Target, a pentapeptide repeat-containing protein from Rothia nasisuis (possibly a single domain of it): AYLVGADLAGAGLQGAHLEGANLGGAHLEGAQLVGADLAGANLGGAHLERAYLAAANLEEADLEGAHLERAYLWDVHLEGANLMDARLDKASFFDEFEENPQNPEVRGRIIDQLKASAILPAEDELLKAEGFDQTLVDEIIQAHKEEQAGKEE

Starting design, a 93-residue minibinder: SGPERERAEELIAQIREKIRRGERGEIEDNDPDGWTDRAEALAKELIAAVKNAKSLSDAEKKRYKKLIHELKQDVSRTWGQLLLAKAAEEAAQ

Here is the predicted structure of the unmutated complex.
């Protein structure tokens, strides 16, 4: 679907089939995208502040420059996603009620989600995500580097 | 017990009232961000009240967890709709 610059703030899009959609620059602030299929979607520069993206499929999605501040991103699928210049201030990669970002299993799942991306956000943006400390960010970057090296074989 | 359950229910009622007023555009100073900050603060209090409750059963906590997620989603959705309404109002001027 062609939705460049669309005004979708607060839209109810739970489980929506948006594979390959062109949502560049779309206004998705506070959108309900739990479990949405956004595989291969263009979300470059999209406004996703406070969007509920839990369990969304973002495989191969282009999120370059996306505004993900305060977005809810636990259990997202980011394999092959482009997160270059994505903004992550207080974005949450864990369920605050059930999970503690200091728990090693929670940290491992966060690392697994982000290492699978094609391009990580900048280190200083990763440090802005909720509950991320330098140790976790270093582990994400190292795991991503190792994942990319394995792919070149 | 009664007091811990009563506190959780009171917070739920307050969050629901915030959402209801937000859905109607009845927010202070036409300030969606201020509205959201206050609603999220109540949600954080509710999370703490439920997690720290010694008298709530595991089943009750699981039920509150589901409700908390629904309320937080409603807050985010309503915030997005308030932004859209505010942008439309400004364009009309």
């Amino acid at each position: 679907a062609y939705l460049v610059g669309a005004d979708l703030a607060g839209a109810g899009l739970q489980g929506a089939h948006l594979e390959g959609a062109n949502l560049g620059g779309a206004h998705l602030e506070g959108a309900q995208l739990v479990g949405a299929d956004l595989a291969g979607a263009n979300l470059g520069g999209a406004h996703l502040e406070r969007a509920y993206l839990a369990a969304a499929n973002l495989e191969e999605a282009d999120l370059e420059g996306a505004h993900l501040e305060r977005a809810y991103l636990w259990d997202v699928h980011l394999e092959g996603a482009n997160l270059m210049d994505a903004r992550l201030d207080k974005a949450s990669f864990f369920d605050e009620f059930e999970e503690n970002p200091q728990n090693p299993e929670v940290r491992g799942r966060i690392i697994d989600q982000l290492k699978a991306s094609a391009i990580l956000p900048a280190e200083d943006e990763l440090l802005k995500a909720e509950g991320f400390d330098q140790t976790l960010v270093d582990e994400i970057i190292q795991a991503h580097k190792e994942e990319q090296a394995g792919k070149e074989e | 017990s009664g007091p811990e359950r009563e506190r959780a229910e009171e917070l739920i009622a307050q969050i629901r009232e915030k959402i209801r007023r937000g859905e109607r555009g009845e927010i202070e100073d036409n300030d969606p961000d201020g509205w959201t900050d206050r609603a999220e603060a109540l949600a954080k209090e509710l999370i703490a009240a439920v997690k720290n409750a010694k008298s709530l059963s595991d089943a009750e906590k699981k039920r509150y967890k589901k409700l908390i997620h629904e309320l937080k989603q409603d807050v985010s959705r309503t915030w997005g709709q308030l932004l859209l309404a505010k942008a439309a109002e400004e364009a009309a001027q």

The site lies in the target's loops. It includes small residues (A9, G10, G30, V34), aromatics (Y52, Y72, F97), acids (D7, E29, E49, D95, E96, E98, E99), two arginines (R50, R70) and Q32. The binder faces it with helices 2 and 3.

Every structure and binding outcome here is computed, with no laboratory measurement behind it. Each step makes one mutation in the reference, meaning the best design so far.

## Step 1: K65G

Problem: K65G removes a long, positive side chain from the binder's helix 3. How does the design respond?

Solution: The mutation is predicted to strengthen binding. K65 lies against target F97 and E98 and forms a salt bridge with E98, whereas glycine only grazes F97. Elsewhere, binder H69 gains packing against target D95, and binder S76 against target Y52. Removing the lysine may let the helix settle better, outweighing the lost bridge. K65G is carried forward.

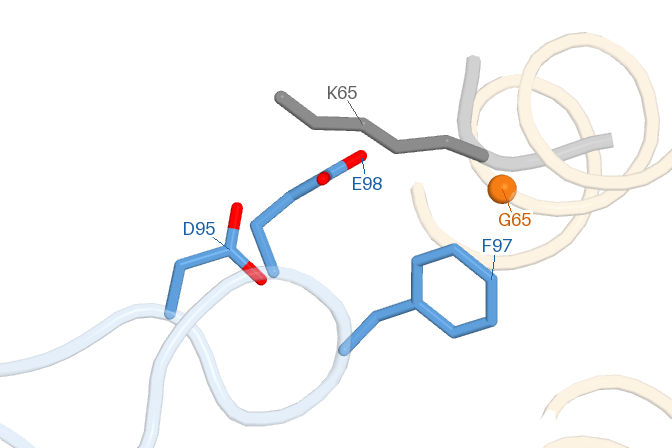
K65G beside target D95, F97 and E98, with the old side chain in gray, the new one in orange and target residues in blue. Only one of the repeated predictions is pictured each time, with dashes for its possible hydrogen bonds; the description keeps to bonds found in a majority of the models.

## Step 2: K61E

Problem: What follows when K61E reverses a charge in the binder's helix 3?

Solution: Predicted binding is essentially unchanged. The lysine hardly reaches target F97, while glutamate rests against it, and binder K51 gains a hydrogen bond to the F97 backbone. These additions bring no clear benefit, suggesting a peripheral position that accepts either charge. The reference keeps K61.

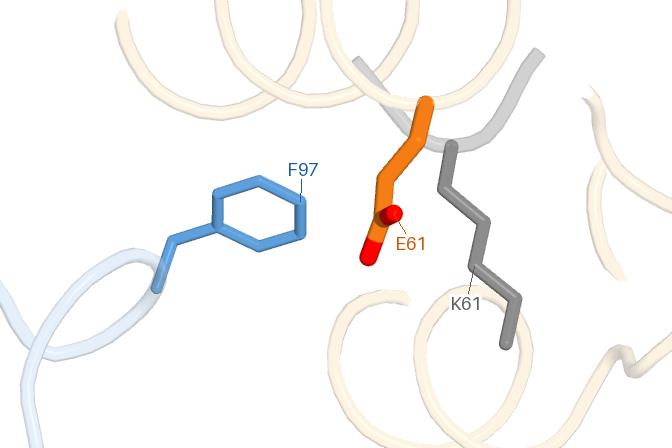
K61E shown with target F97.

## Step 3: L83F

Problem: L83F puts an aromatic ring late in the binder's helix 3. What is the effect?

Solution: It is predicted to weaken binding. Both side chains lie against target E29. The variant even adds contacts elsewhere: binder D33 forms a salt bridge with target R50, binder E40 hydrogen-bonds to target Y72, and binder K72 meets target Y52. The contacts do not explain the decline, though a rigid ring may fit beside E29 less well. L83 stays.

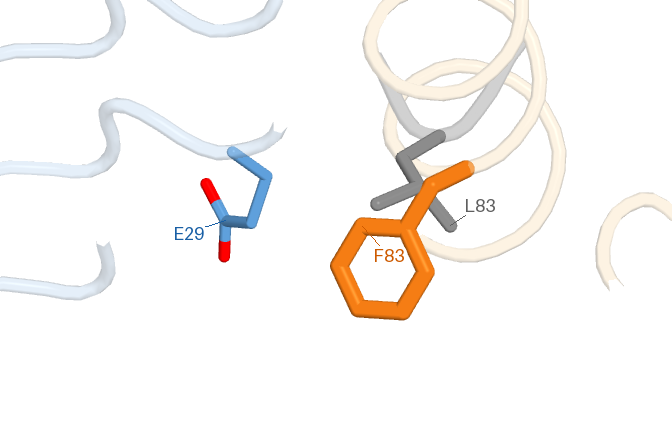
L83F next to target E29.

## Step 4: G80H

Problem: How does the design fare when G80H replaces a glycine in the binder's helix 3 with histidine?

Solution: The mutation is predicted to weaken binding sharply, and the complex can no longer be modelled reliably. In the reference, G80 just brushes target A9, G10 and E29. Such light contact can mean that two surfaces are close with no room for a side chain, so the ring probably collides with the target. G80 is retained.

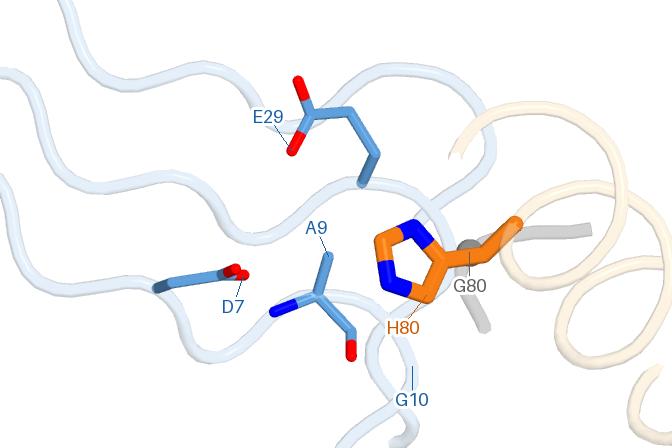
G80H with target D7, A9, G10 and E29.

## Step 5: K51M

Problem: K51M trades a lysine in the binder's helix 2 for an uncharged chain of similar length. Does it matter?

Solution: The swap is predicted to weaken binding. Methionine covers target F97 as lysine does, but binder H69 loses its packing against target D95. Since F97 sits among acidic residues, a positive, hydrogen-bonding tip plausibly suits this spot better than a wholly nonpolar chain. The reference is unchanged.

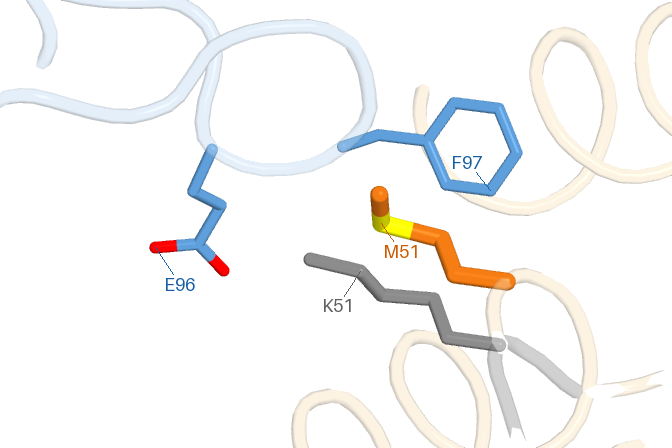
K51M near target E96 and F97.

## Step 6: V50A

Problem: What happens when V50A trims two methyl groups from the binder's helix 2?

Solution: This is predicted to weaken binding greatly, leaving no dependable placement on the target. V50 is part of a cluster around target F97, along with binder I47, K51 and I68. Alanine probably leaves a gap beside the ring and may also loosen the binder's own packing. V50 stays.

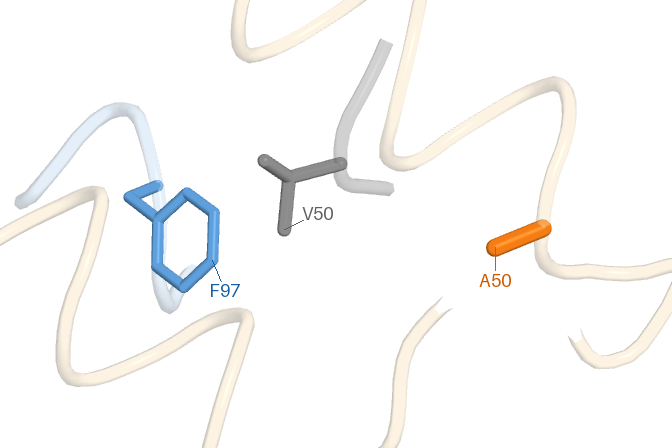
V50A laid onto the earlier design's pose, with target F97.

## Step 7: R77P

Problem: R77P places proline within the binder's helix 3. What is the result?

Solution: It is predicted to weaken binding severely, and the arrangement of the two proteins becomes uncertain. R77 rests on target G10 and Q32. Proline lacks both arginine's reach and the backbone amide hydrogen that a helix uses for bonding. It may therefore distort the helix carrying much of the interface, although lost contact and distortion cannot be separated here. R77 is kept.

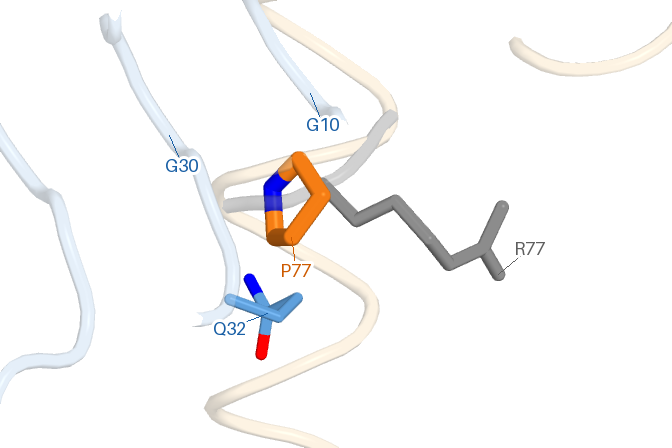
R77P overlaid on the earlier design's pose, with target G10, G30 and Q32.

## Step 8: G80I

Problem: G80I gives the binder's helix 3 a branched, nonpolar side chain. How does it compare with glycine?

Solution: Isoleucine is predicted to weaken binding by a wide margin. The glancing contacts of G80 with target A9, G10 and E29 give way to a complex with no trustworthy geometry. Histidine and isoleucine differ chemically yet share this outcome, which points to bulk as the cause. Glycine remains.

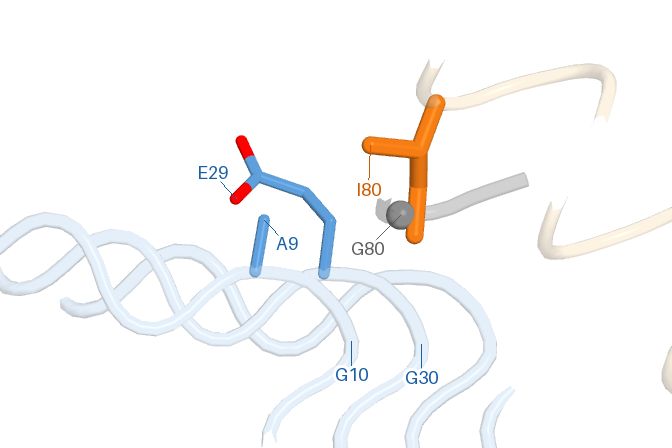
G80I among target A9, G10, E29 and G30.

## Step 9: Q73L

Problem: What comes of Q73L, which exchanges an amide for a hydrocarbon in the binder's helix 3?

Solution: The exchange is predicted to weaken binding. Leucine preserves the backbone hydrogen bond with target Q32 and the contact with target Y52, and adds packing on Q32. However, binder H69 no longer nestles against target D95. A polar side chain may suit these polar neighbours better, or leucine may nudge the helix. The reference keeps Q73.

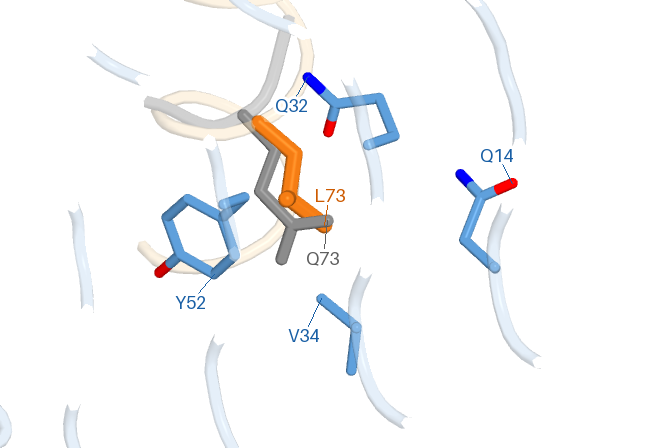
Q73L with target Q14, Q32, V34 and Y52.

## Step 10: K51F

Problem: K51F replaces a lysine in the binder's helix 2 with phenylalanine. What does the ring do?

Solution: It is predicted to weaken binding. As with methionine, contact with target F97 survives while the packing of binder H69 on target D95 disappears. Two different nonpolar replacements now agree, supporting the inference that lysine's charged tip matters beside this acidic loop. K51 stays.

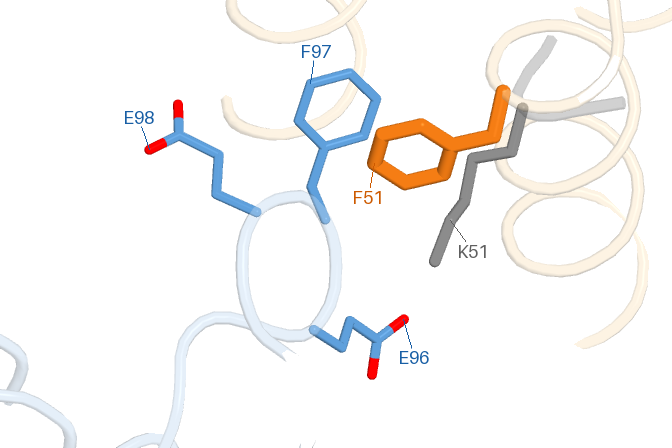
K51F alongside target E96, F97 and E98.

## Step 11: S76N

Problem: How does S76N, a larger polar side chain in the binder's helix 3, affect the design?

Solution: Asparagine is predicted to weaken binding. It keeps serine's hydrogen bond to the backbone of target R50, but packs on R50 instead of target Y52. Binder H69 gains a hydrogen bond to Y52 and loses packing on target D95, while binder R77 and target G30 form a bond between their backbones. The extra size seems to shift the helix into a poorer fit. S76 is retained.

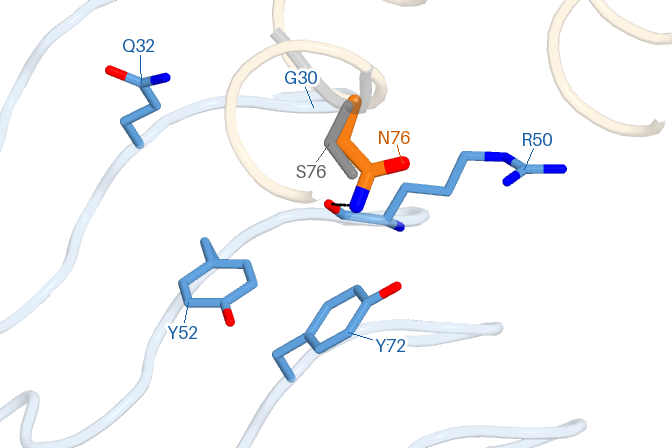
S76N with target G30, Q32, R50, Y52 and Y72.

## Step 12: L84Y

Problem: L84Y introduces tyrosine toward the end of the binder's helix 3. What changes?

Solution: The mutation is predicted to leave binding about the same. Tyrosine leans on target D7 just as leucine does, and binder K72 picks up contact with target Y52. The position evidently has room for a ring, but extra bulk seems to offer little to an aspartate. The mutation is not adopted.

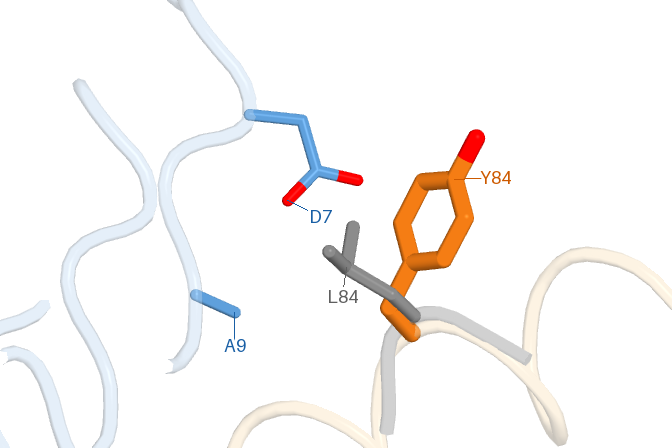
L84Y beside target D7 and A9.

## Step 13: L84K

Problem: What does L84K do by placing a flexible, positive side chain at the same binder position?

Solution: Lysine is predicted to strengthen binding. It maintains leucine's packing on target D7 and adds a hydrogen bond to the D7 backbone. Its charge may also complement the aspartate, although no salt bridge appears. Since tyrosine makes no difference, the gain probably comes from the amino group. L84K joins K65G in the reference.

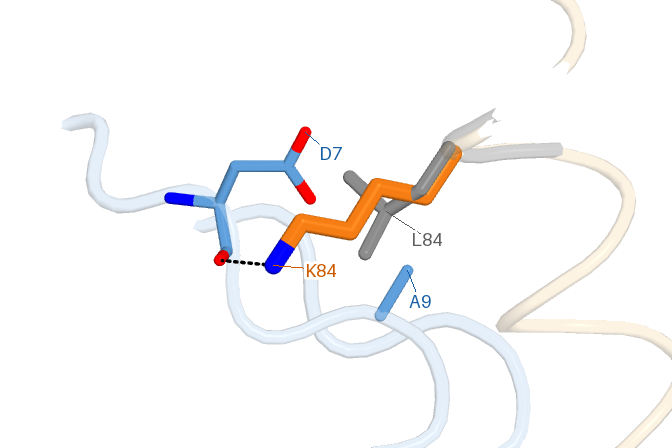
L84K beside target D7 and A9.

## Step 14: D37Q

Problem: D37Q neutralizes an acid in the binder's helix 2. What is the consequence?

Solution: Predicted binding holds roughly steady. The salt bridge from D37 to target R50 vanishes, and glutamine finds no lasting partner. Binder Q81 gains contact with target G10, while binder R77 loses G10 and binder Q73 loses packing on target Q32. The bridge appears dispensable, perhaps because binder E40 can also pair with R50. With no gain, D37 stays.

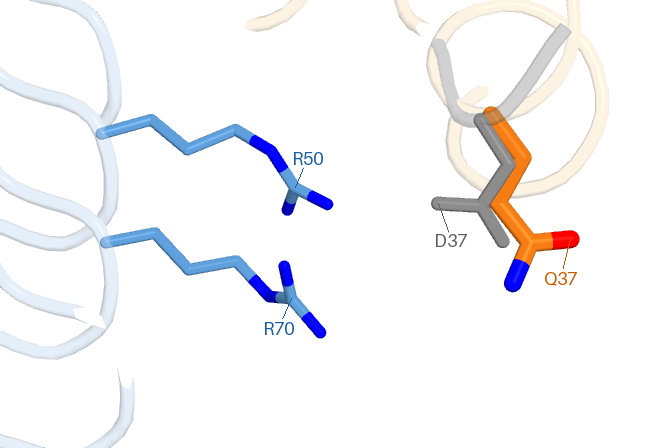
D37Q near target R50 and R70.

## Step 15: T36V

Problem: T36V swaps a hydroxyl for a methyl group in the binder's helix 2. How does the design fare?

Solution: The swap is predicted to strengthen binding. In the reference, threonine only skims target R50, whereas valine sits against it. Binder E40 also gains packing on R50, and binder Q81 on target G10. Arginine has a hydrocarbon stem beneath its charged tip, which a small nonpolar neighbour may suit. T36V is carried forward.

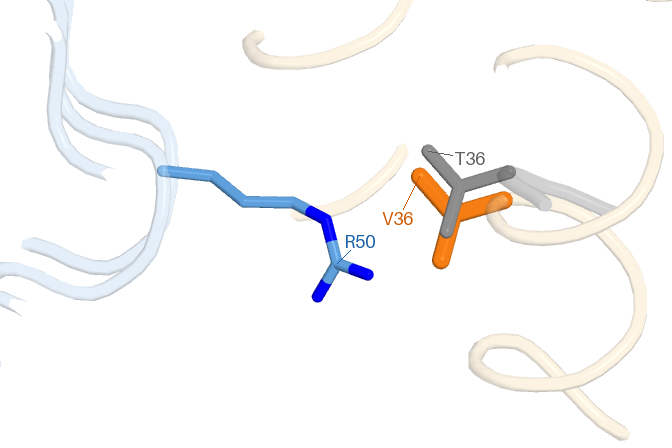
T36V with target R50.

## Step 16: G80R

Problem: What happens when G80R puts a long, positive side chain on the binder's helix 3?

Solution: Arginine is predicted to weaken binding drastically, and no convincing complex emerges. G80 lies close to target A9, G10 and E29, but any attraction to E29 does not compensate. Aromatic, branched and charged replacements all behave alike, so lack of space is the likeliest explanation. The reference keeps glycine.

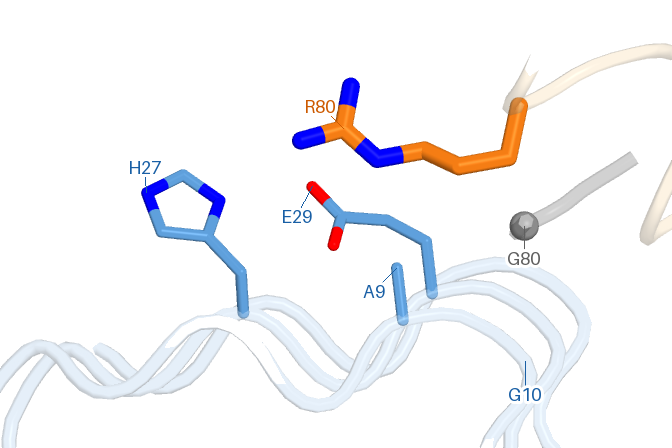
G80R with target A9, G10, H27 and E29.

## Step 17: I47K

Problem: I47K replaces a branched hydrocarbon in the binder's helix 2 with lysine. What is the outcome?

Solution: The mutation is predicted to weaken binding. I47 packs against target E96 and F97. Lysine keeps the F97 contact but trades packing on E96 for a hydrogen bond to its backbone, while binder K51 loses its own bond to that backbone. Binder H69 gains contact with target W74 and loses packing on target D95. The lysines may compete for one partner, at the cost of isoleucine's snug fit. I47 stays.

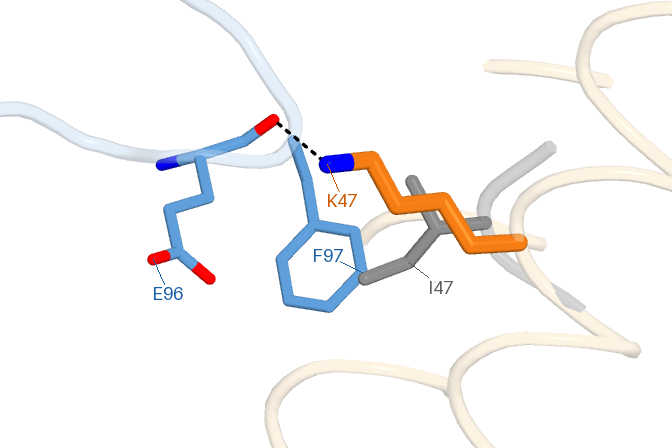
I47K next to target E96 and F97.

## What this target wants

The best design overall combines T36V, K65G and L84K, and is predicted to bind much more strongly than the start, with a confidently modelled interface.

Final design: SGPERERAEELIAQIREKIRRGERGEIEDNDPDGWVDRAEALAKELIAAVKNAKSLSDAEKKRYGKLIHELKQDVSRTWGQLLKAKAAEEAAQ

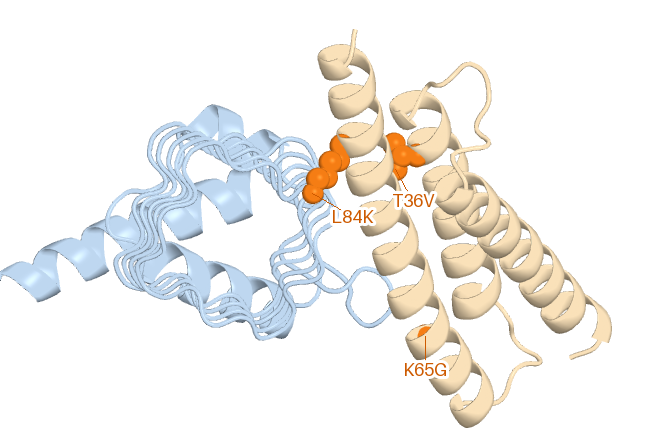
The whole final complex, with the target in pale blue, the binder in pale orange and side chains that differ from the start as orange spheres.

Around target F97, the predictions favor branched nonpolar side chains at binder positions 47 and 50, lysine at 51 and glycine over lysine at 65. At target R50, they favor valine at binder 36, while the acid at 37 is optional. Binder I68, H69, K72, W79 and E40 also carry the modelled interface, though none is varied here.

Further along helix 3, the predictions favor polar Q73, small S76, R77 over proline, L83 over a ring, and lysine at 84 to reach the backbone of target D7.

The largest predicted losses come from bulk at binder position 80, proline at 77 and shrinking V50, so these are the changes most worth avoiding. Added contacts alone are a poor guide, as several variants gain them and still have weaker predicted binding.